Mutational analysis of a minibinder against YidP

The target was the bacterial HTH-type transcriptional regulator YidP.

Target sequence: MIYKSIADRLRLRLNSADFAIGSPLPGEKKLAEEFGVARMTIRKAIDLLVDWGLVVRRHGSGTYVARKDVHHENQQSDRPGGSAAQAG

Starting minibinder: PGMTPRRARRLLRDLVDELRDLATTDNDRKLDAFVADRGVAYDMFDDAIPYVSPEQARRFRRKFRRAMRRALAHARRRAAARQ

This is the structural model for those sequences.
């Protein structure tokens, strides 16, 4: 899935020194042009970053870095929700 | 935060507009990515549609189906032209 690959690339970028907590991400249009995809694909990639706790959306204002202590191989022993969902 | 009726309407309008743009673009990389991940469009539509009125849902569903069909047909034509 292309949007998952984009989310991983953005995650690595957000861990760089160029992004501080509270910094804005580039707009969805700019990211879509950069990656050569539709904006809907960028929105889905950002949804993953939100789900991972790395960014927050602010209505009408954009998307901002929330956390930098994030999806690295040492921090994620399991993904939320996926393995425990069969209780029913 | 959760989906509101206003947010849902905005999302649905943006989605239909993006599909319409895809139906006329000559950006083959964007079209190929769209085809590969077209489930994203269905997921976004399904997430938003419960939050609009039944009358709006009917109109958005008609617009979404038409725009999706046109974007996929355009992508198909562009791919055939590259062979």
């Amino acid at each position: 899935m292309i949007y998952k690959s984009i989310a991983d690339r953005l995650r690595l970028r957000l861990n760089s020194a160029d992004f501080a907590i509270g910094s804005p991400l580039p707009g969805e249009k700019k990211l879509a042009e950069e990656f050569g995809v539709a904006r809907m694909t960028i929105r889905k990639a950002i949804d993953l970053l939100v789900d991972w706790g790395l960014v927050v959306r602010r209505h009408g204002s954009g998307t901002y870095v929330a956390r930098k202590d994030v999806h690295h191989e040492n921090q994620q022993s399991d993904r939320p929700g996926g393995s425990a969902a069969q209780a029913g | 935060p959760g989906m509101t009726p206003r947010r849902a309407r905005r999302l649905l309008r943006d989605l239909v507009d993006e599909l319409r743009d895809l139906a006329t673009t000559d950006n083959d990389r964007k079209l190929d990515a769209f085809v590969a991940d077209r489930g994203v469009a269905y997921d976004m539509f399904d997430d938003a549609i419960p939050y609009v009125s039944p009358e709006q849902a009917r109109r958005f569903r008609r617009k979404f189906r038409r725009a999706m069909r046109r974007a996929l047909a355009h992508a198909r034509r562009r791919a055939a032209a590259r062979q």

Binding was never measured, and all structures and outcomes described here are computational predictions.

In step 1, the binder mutations L22->R + A33->F were strongly disfavored relative to the starting design, which remained the reference. Binder L22, in helix 1, had grazed target A38 and M40, while A33, in helix 2, had rested against target V37. The variant could not be placed reliably on the target. Crowding by the larger side chains was a plausible cause, but neither mutation was tested alone.

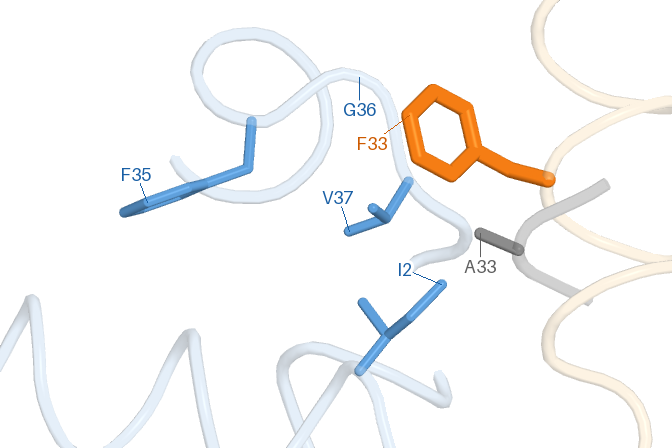
A33->F near target I2, F35, G36 and V37, with the old side chain in gray, the new one in orange and target residues in blue. The close-ups each come from a single predicted structure, whose polar contacts are dashed; the text follows the consensus of the predictions, so the two can differ.

Step 2, R7->Y + A33->S, came out ahead in the prediction and became the reference. Binder position 7, in helix 1, made no consistent target contact as arginine or tyrosine. Serine preserved alanine's contact with target V37, and binder R29 gained one with target G36. A small polar side chain may suit the edge of this target loop, although the gain could not be assigned to either mutation.

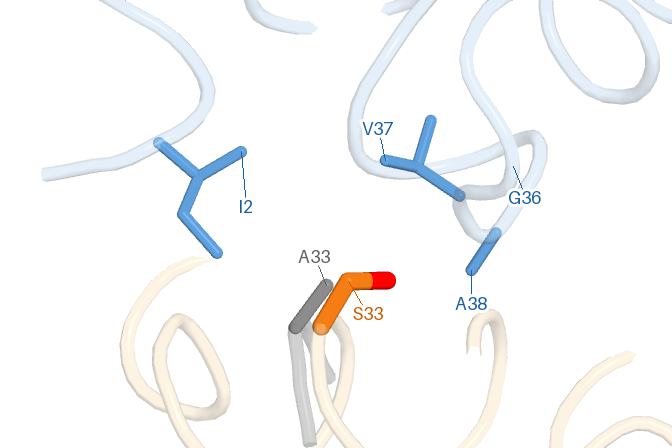
A33->S beside target I2, G36, V37 and A38.

In step 3, D37->A scored below the reference and was dropped. Binder D37, in helix 2, had lain against target M1 and I2 and hydrogen-bonded to the backbone of I2 and Y3. A carboxylate suits the start of a helix, where backbone NH groups are exposed, and losing this anchor probably explained why the binder shifted. Alanine only brushed target M40, T41 and K44. Binder Y7 and S33 found new contacts, but the losses included the hydrogen bond from binder E18 to target M40 and the contact of binder V40 with target Y3.

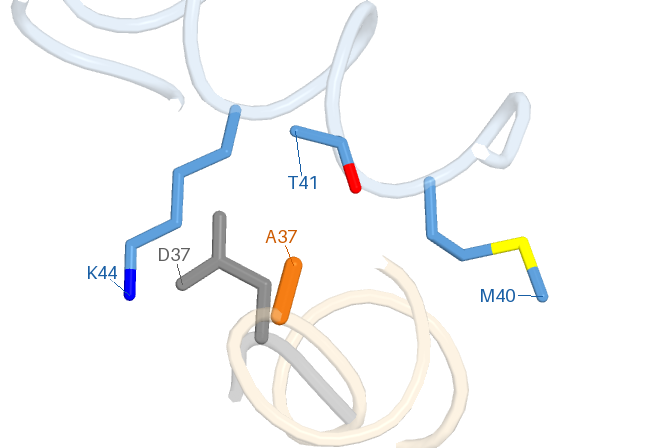
D37->A with target M40, T41 and K44, the earlier binder superimposed on the variant's pose.

The calculation disfavored K30->A in step 4, so lysine was retained. In binder helix 2, K30 had stretched along target loop residues V37 and A38, which alanine hardly reached. A new hydrogen bond from binder S33 to the backbone of target A38 apparently did not make up for the long, basic side chain.

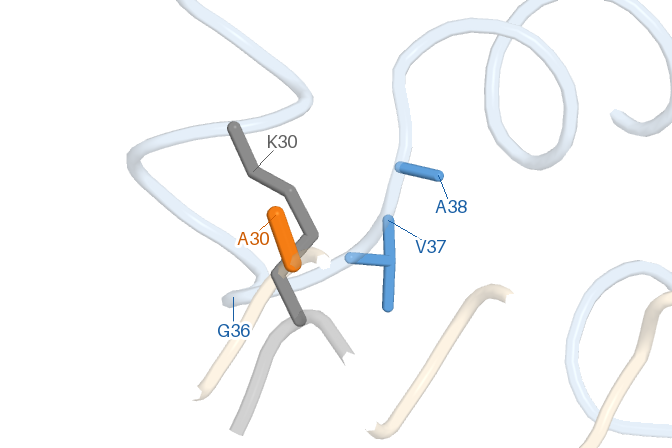
K30->A next to target G36, V37 and A38.

Step 5, D37->M, fell far behind in the prediction and was discarded. No reliable binding mode emerged. The methionine side chain cannot reproduce aspartate's hydrogen bonds to the backbone of target I2 and Y3, and its length may have made it harder to accommodate than alanine.

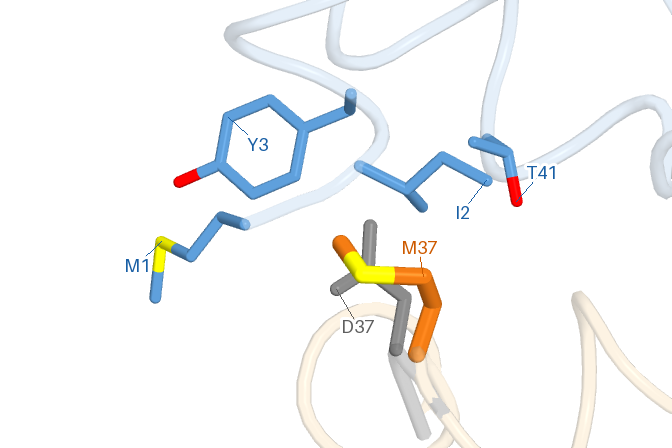
D37->M with target M1, I2, Y3 and T41.

In step 6, R10->L scored about level with the reference and was not adopted. Neither side chain at this helix 1 position engaged the target consistently. The contact between binder R29 and target G36 disappeared without evident cost, suggesting that it contributed little.

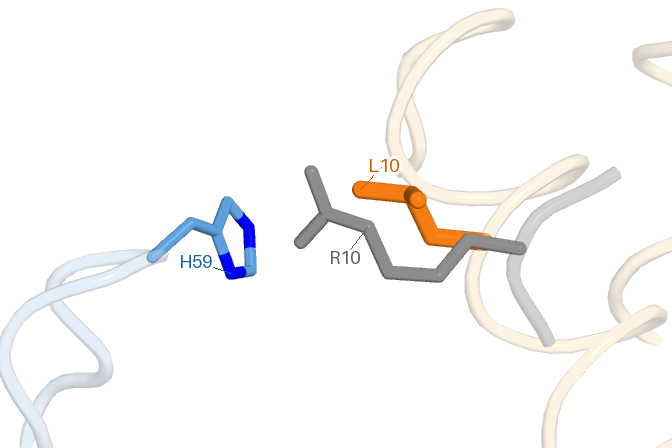
R10->L shown with target H59.

Step 7, D14->Q + E18->Q, was predicted to weaken binding greatly, and both acids were kept. In binder helix 1, D14 had formed a salt bridge with target R43, while E18 had nestled against target A38, R39 and M40 and hydrogen-bonded to the backbone of the latter two. The variant had no dependable docked position. Glutamine can form hydrogen bonds but is neutral, so negative charge probably mattered on this basic patch, though the share of each position was unresolved.

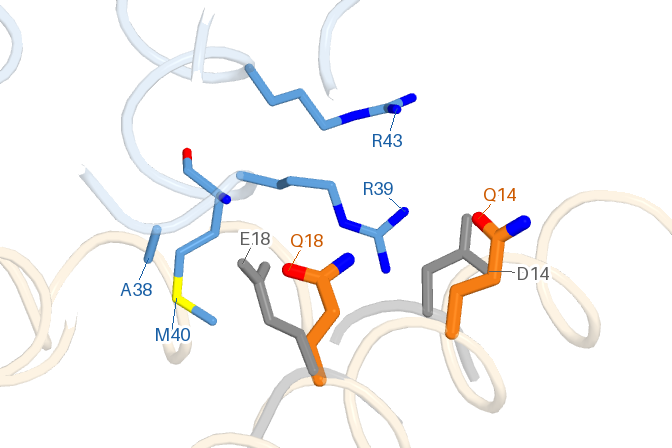
D14->Q + E18->Q facing target A38, R39, M40 and R43.

D37->K, in step 8, scored far below the reference and was set aside. The prediction did not settle on a trustworthy complex. Lysine brought a long, positive side chain to a site where aspartate had accepted hydrogen bonds from target I2 and Y3, a likely mismatch with the partial positive charge at the start of a helix.

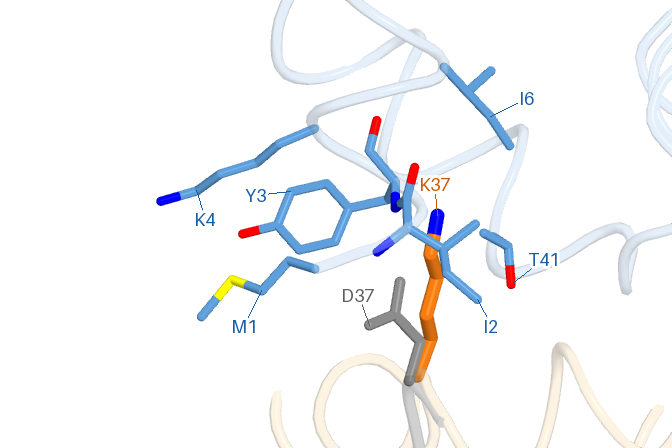
D37->K overlaid on the earlier design's pose, with target M1, I2, Y3, K4, I6 and T41.

Step 9, D14->E, was expected to enhance affinity and was carried into the reference. Both acids formed the salt bridge with target R43, so the contacts alone did not explain the gain. Glutamate's extra methylene may have let the charges meet in a more comfortable geometry.

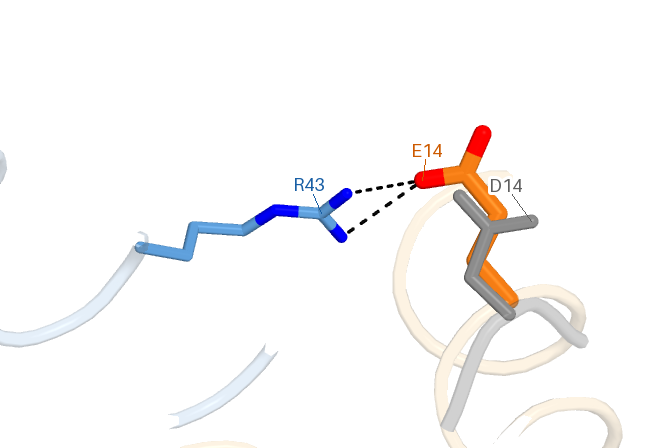
D14->E opposite target R43.

In step 10, E18->D + A36->N came out far behind in the prediction, leaving the reference unchanged. Binder D18 formed a salt bridge with target R39 but lacked glutamate's packing and its hydrogen bonds to the backbone of target R39 and M40. In helix 2, binder N36 lost alanine's faint contact with target I2. The salt bridge from binder D43 to target K44 and the contact of binder D37 with target M1 also vanished. Aspartate may have been too short to reach the backbone, but a contribution from A36->N could not be excluded.

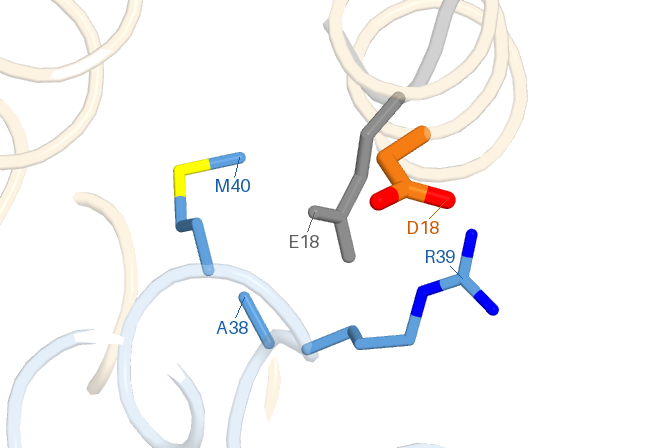
E18->D alongside target A38, R39 and M40.

Step 11, F34->V, was expected to reduce affinity and was not kept. Both side chains at this helix 2 position contacted target M40, and no lost contact accounted for the result. The smaller valine presumably covered the methionine less fully, and its branched shape is also less suited to a helix.

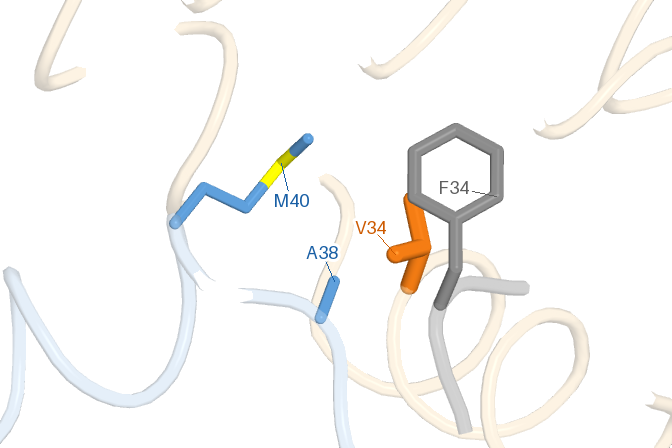
F34->V near target A38 and M40.

The calculation favored M44->L in step 12, and this variant became the reference. In the preceding reference, binder M44 in helix 2 had leaned on target M40, whereas leucine engaged both M40 and R43. Binder D43 also gained packing against target K44. The less flexible leucine may have fitted this surface more snugly, outweighing a new close approach between the like charges of binder D47 and target D47.

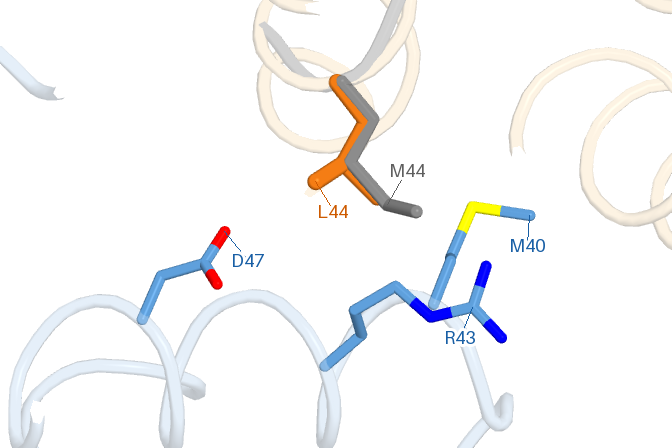
M44->L with target M40, R43 and D47, the earlier binder superimposed on the variant's pose.

In step 13, L19->G was predicted to weaken binding sharply and was rejected. Binder L19, in helix 1, had pressed against target M40, while glycine made no lasting contact. Binder A41 now met that methionine, and binder D43 lost its packing against target K44. Glycine probably left a hole in the hydrophobic pocket and may also have loosened the helix.

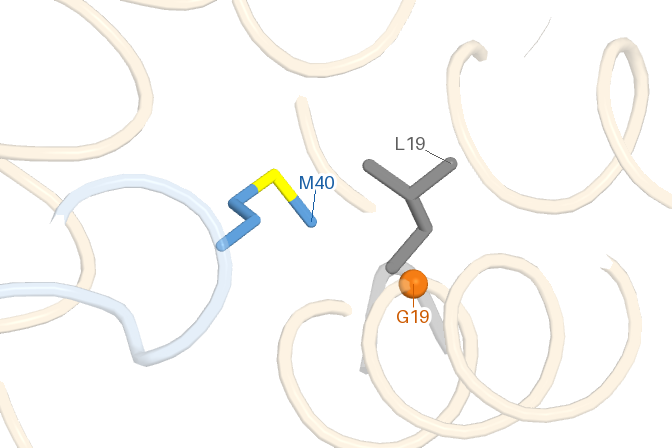
L19->G beside target M40.

Step 14, K30->R, left predicted binding essentially unchanged, and the reference stood. Lysine had contacted target A38, whereas arginine skimmed target G36, V37 and A38, and binder S33 gained a hydrogen bond to the backbone of target A38. Alanine had given similar contacts yet fared worse, so length or positive charge may have mattered more than any particular contact.

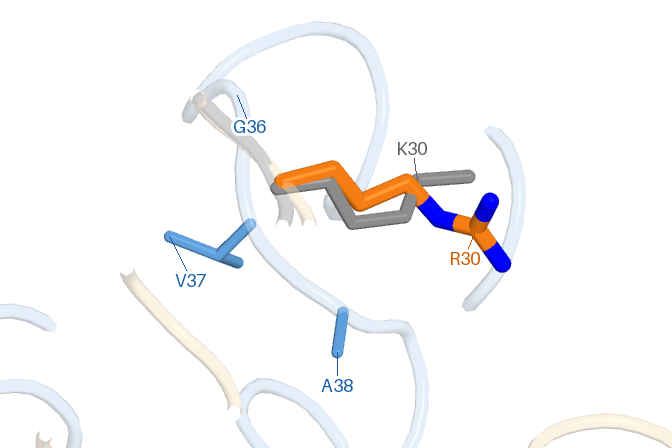
K30->R along target G36, V37 and A38.

R10->T, in step 15, was neither favored nor disfavored, and arginine stayed. Threonine gave up only a marginal contact with target G60. Together with the leucine variant, this suggested that binder position 10 lay outside the working interface.

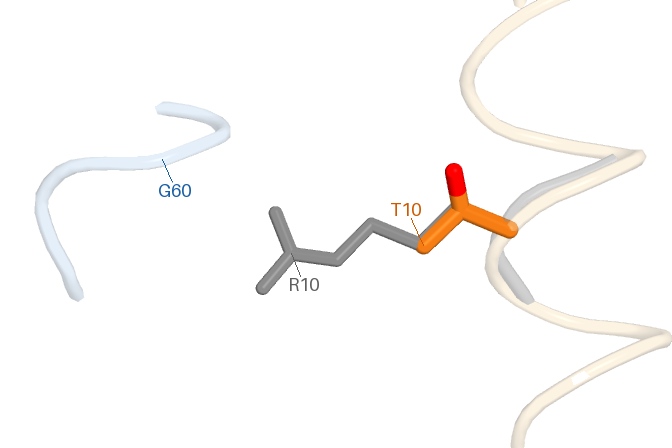
R10->T shown with target G60.

In step 16, L15->P scored far below the reference and was dropped. Binder L15 had sat against target M40, which proline scarcely reached, and binder D43 no longer packed against target K44. Proline also lacks the backbone NH needed within a helix, so it may have distorted helix 1 near binder E14 and E18.

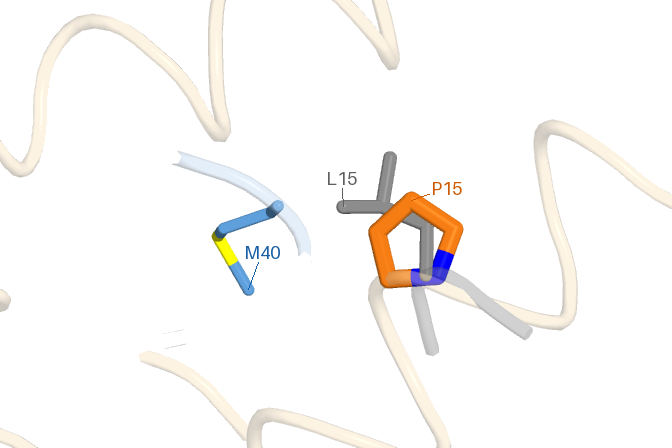
L15->P next to target M40.

Step 17, D37->F, was heavily disfavored by the calculation and was not carried forward. The binder's position on the target became uncertain. Like the other replacements here, phenylalanine could not supply aspartate's hydrogen bonds to target I2 and Y3, and its bulk probably added to the penalty.

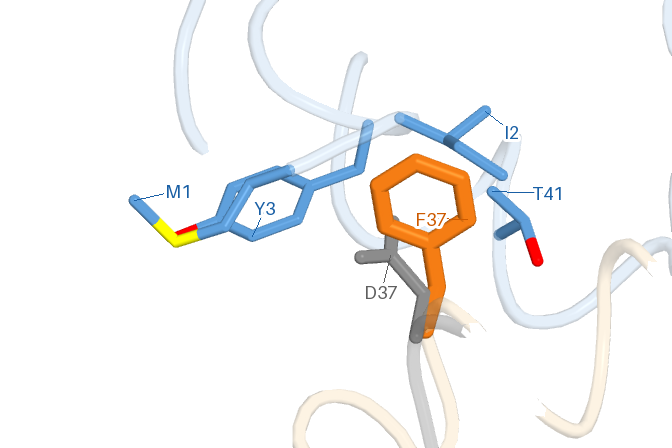
D37->F among target M1, I2, Y3 and T41.

The best design overall was the reference from step 12, carrying R7->Y + D14->E + A33->S + M44->L. It scored far above the starting design, and its interface was predicted with confidence.

Final sequence: PGMTPRYARRLLRELVDELRDLATTDNDRKLDSFVADRGVAYDLFDDAIPYVSPEQARRFRRKFRRAMRRALAHARRRAAARQ

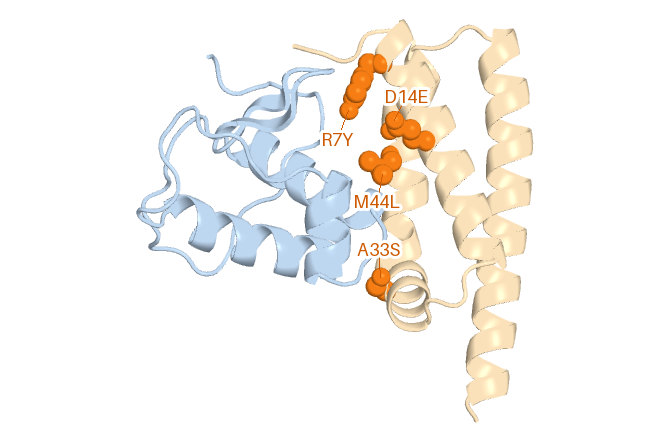
The whole final complex, with the target in pale blue, the binder in pale orange and side chains that differ from the start as orange spheres.

Taken together, the predictions favored a binder that enclosed target M40 in a hydrophobic pocket flanked by acidic anchors. Binder L15, L19, F34, V40 and L44 formed the pocket, with leucine preferred to methionine at 44 and phenylalanine to valine at 34. The anchors were binder D37 on the backbone of target I2 and Y3, binder E18 on the backbone of target R39 and M40, and binder E14, preferred to aspartate, against target R43. Binder D43 paired with target K44 but, like binder V40, was never varied.

At the binder's rim, the predictions favored a long basic residue at 30 and tolerated change at 10, while serine at 33 and tyrosine at 7 were supported only as a pair. They argued against glycine or proline in the pocket and against replacing binder D37, especially with a large residue. On the evidence of paired mutations, they also disfavored neutralizing binder positions 14 and 18, shortening E18, and adding bulk at 22 and 33.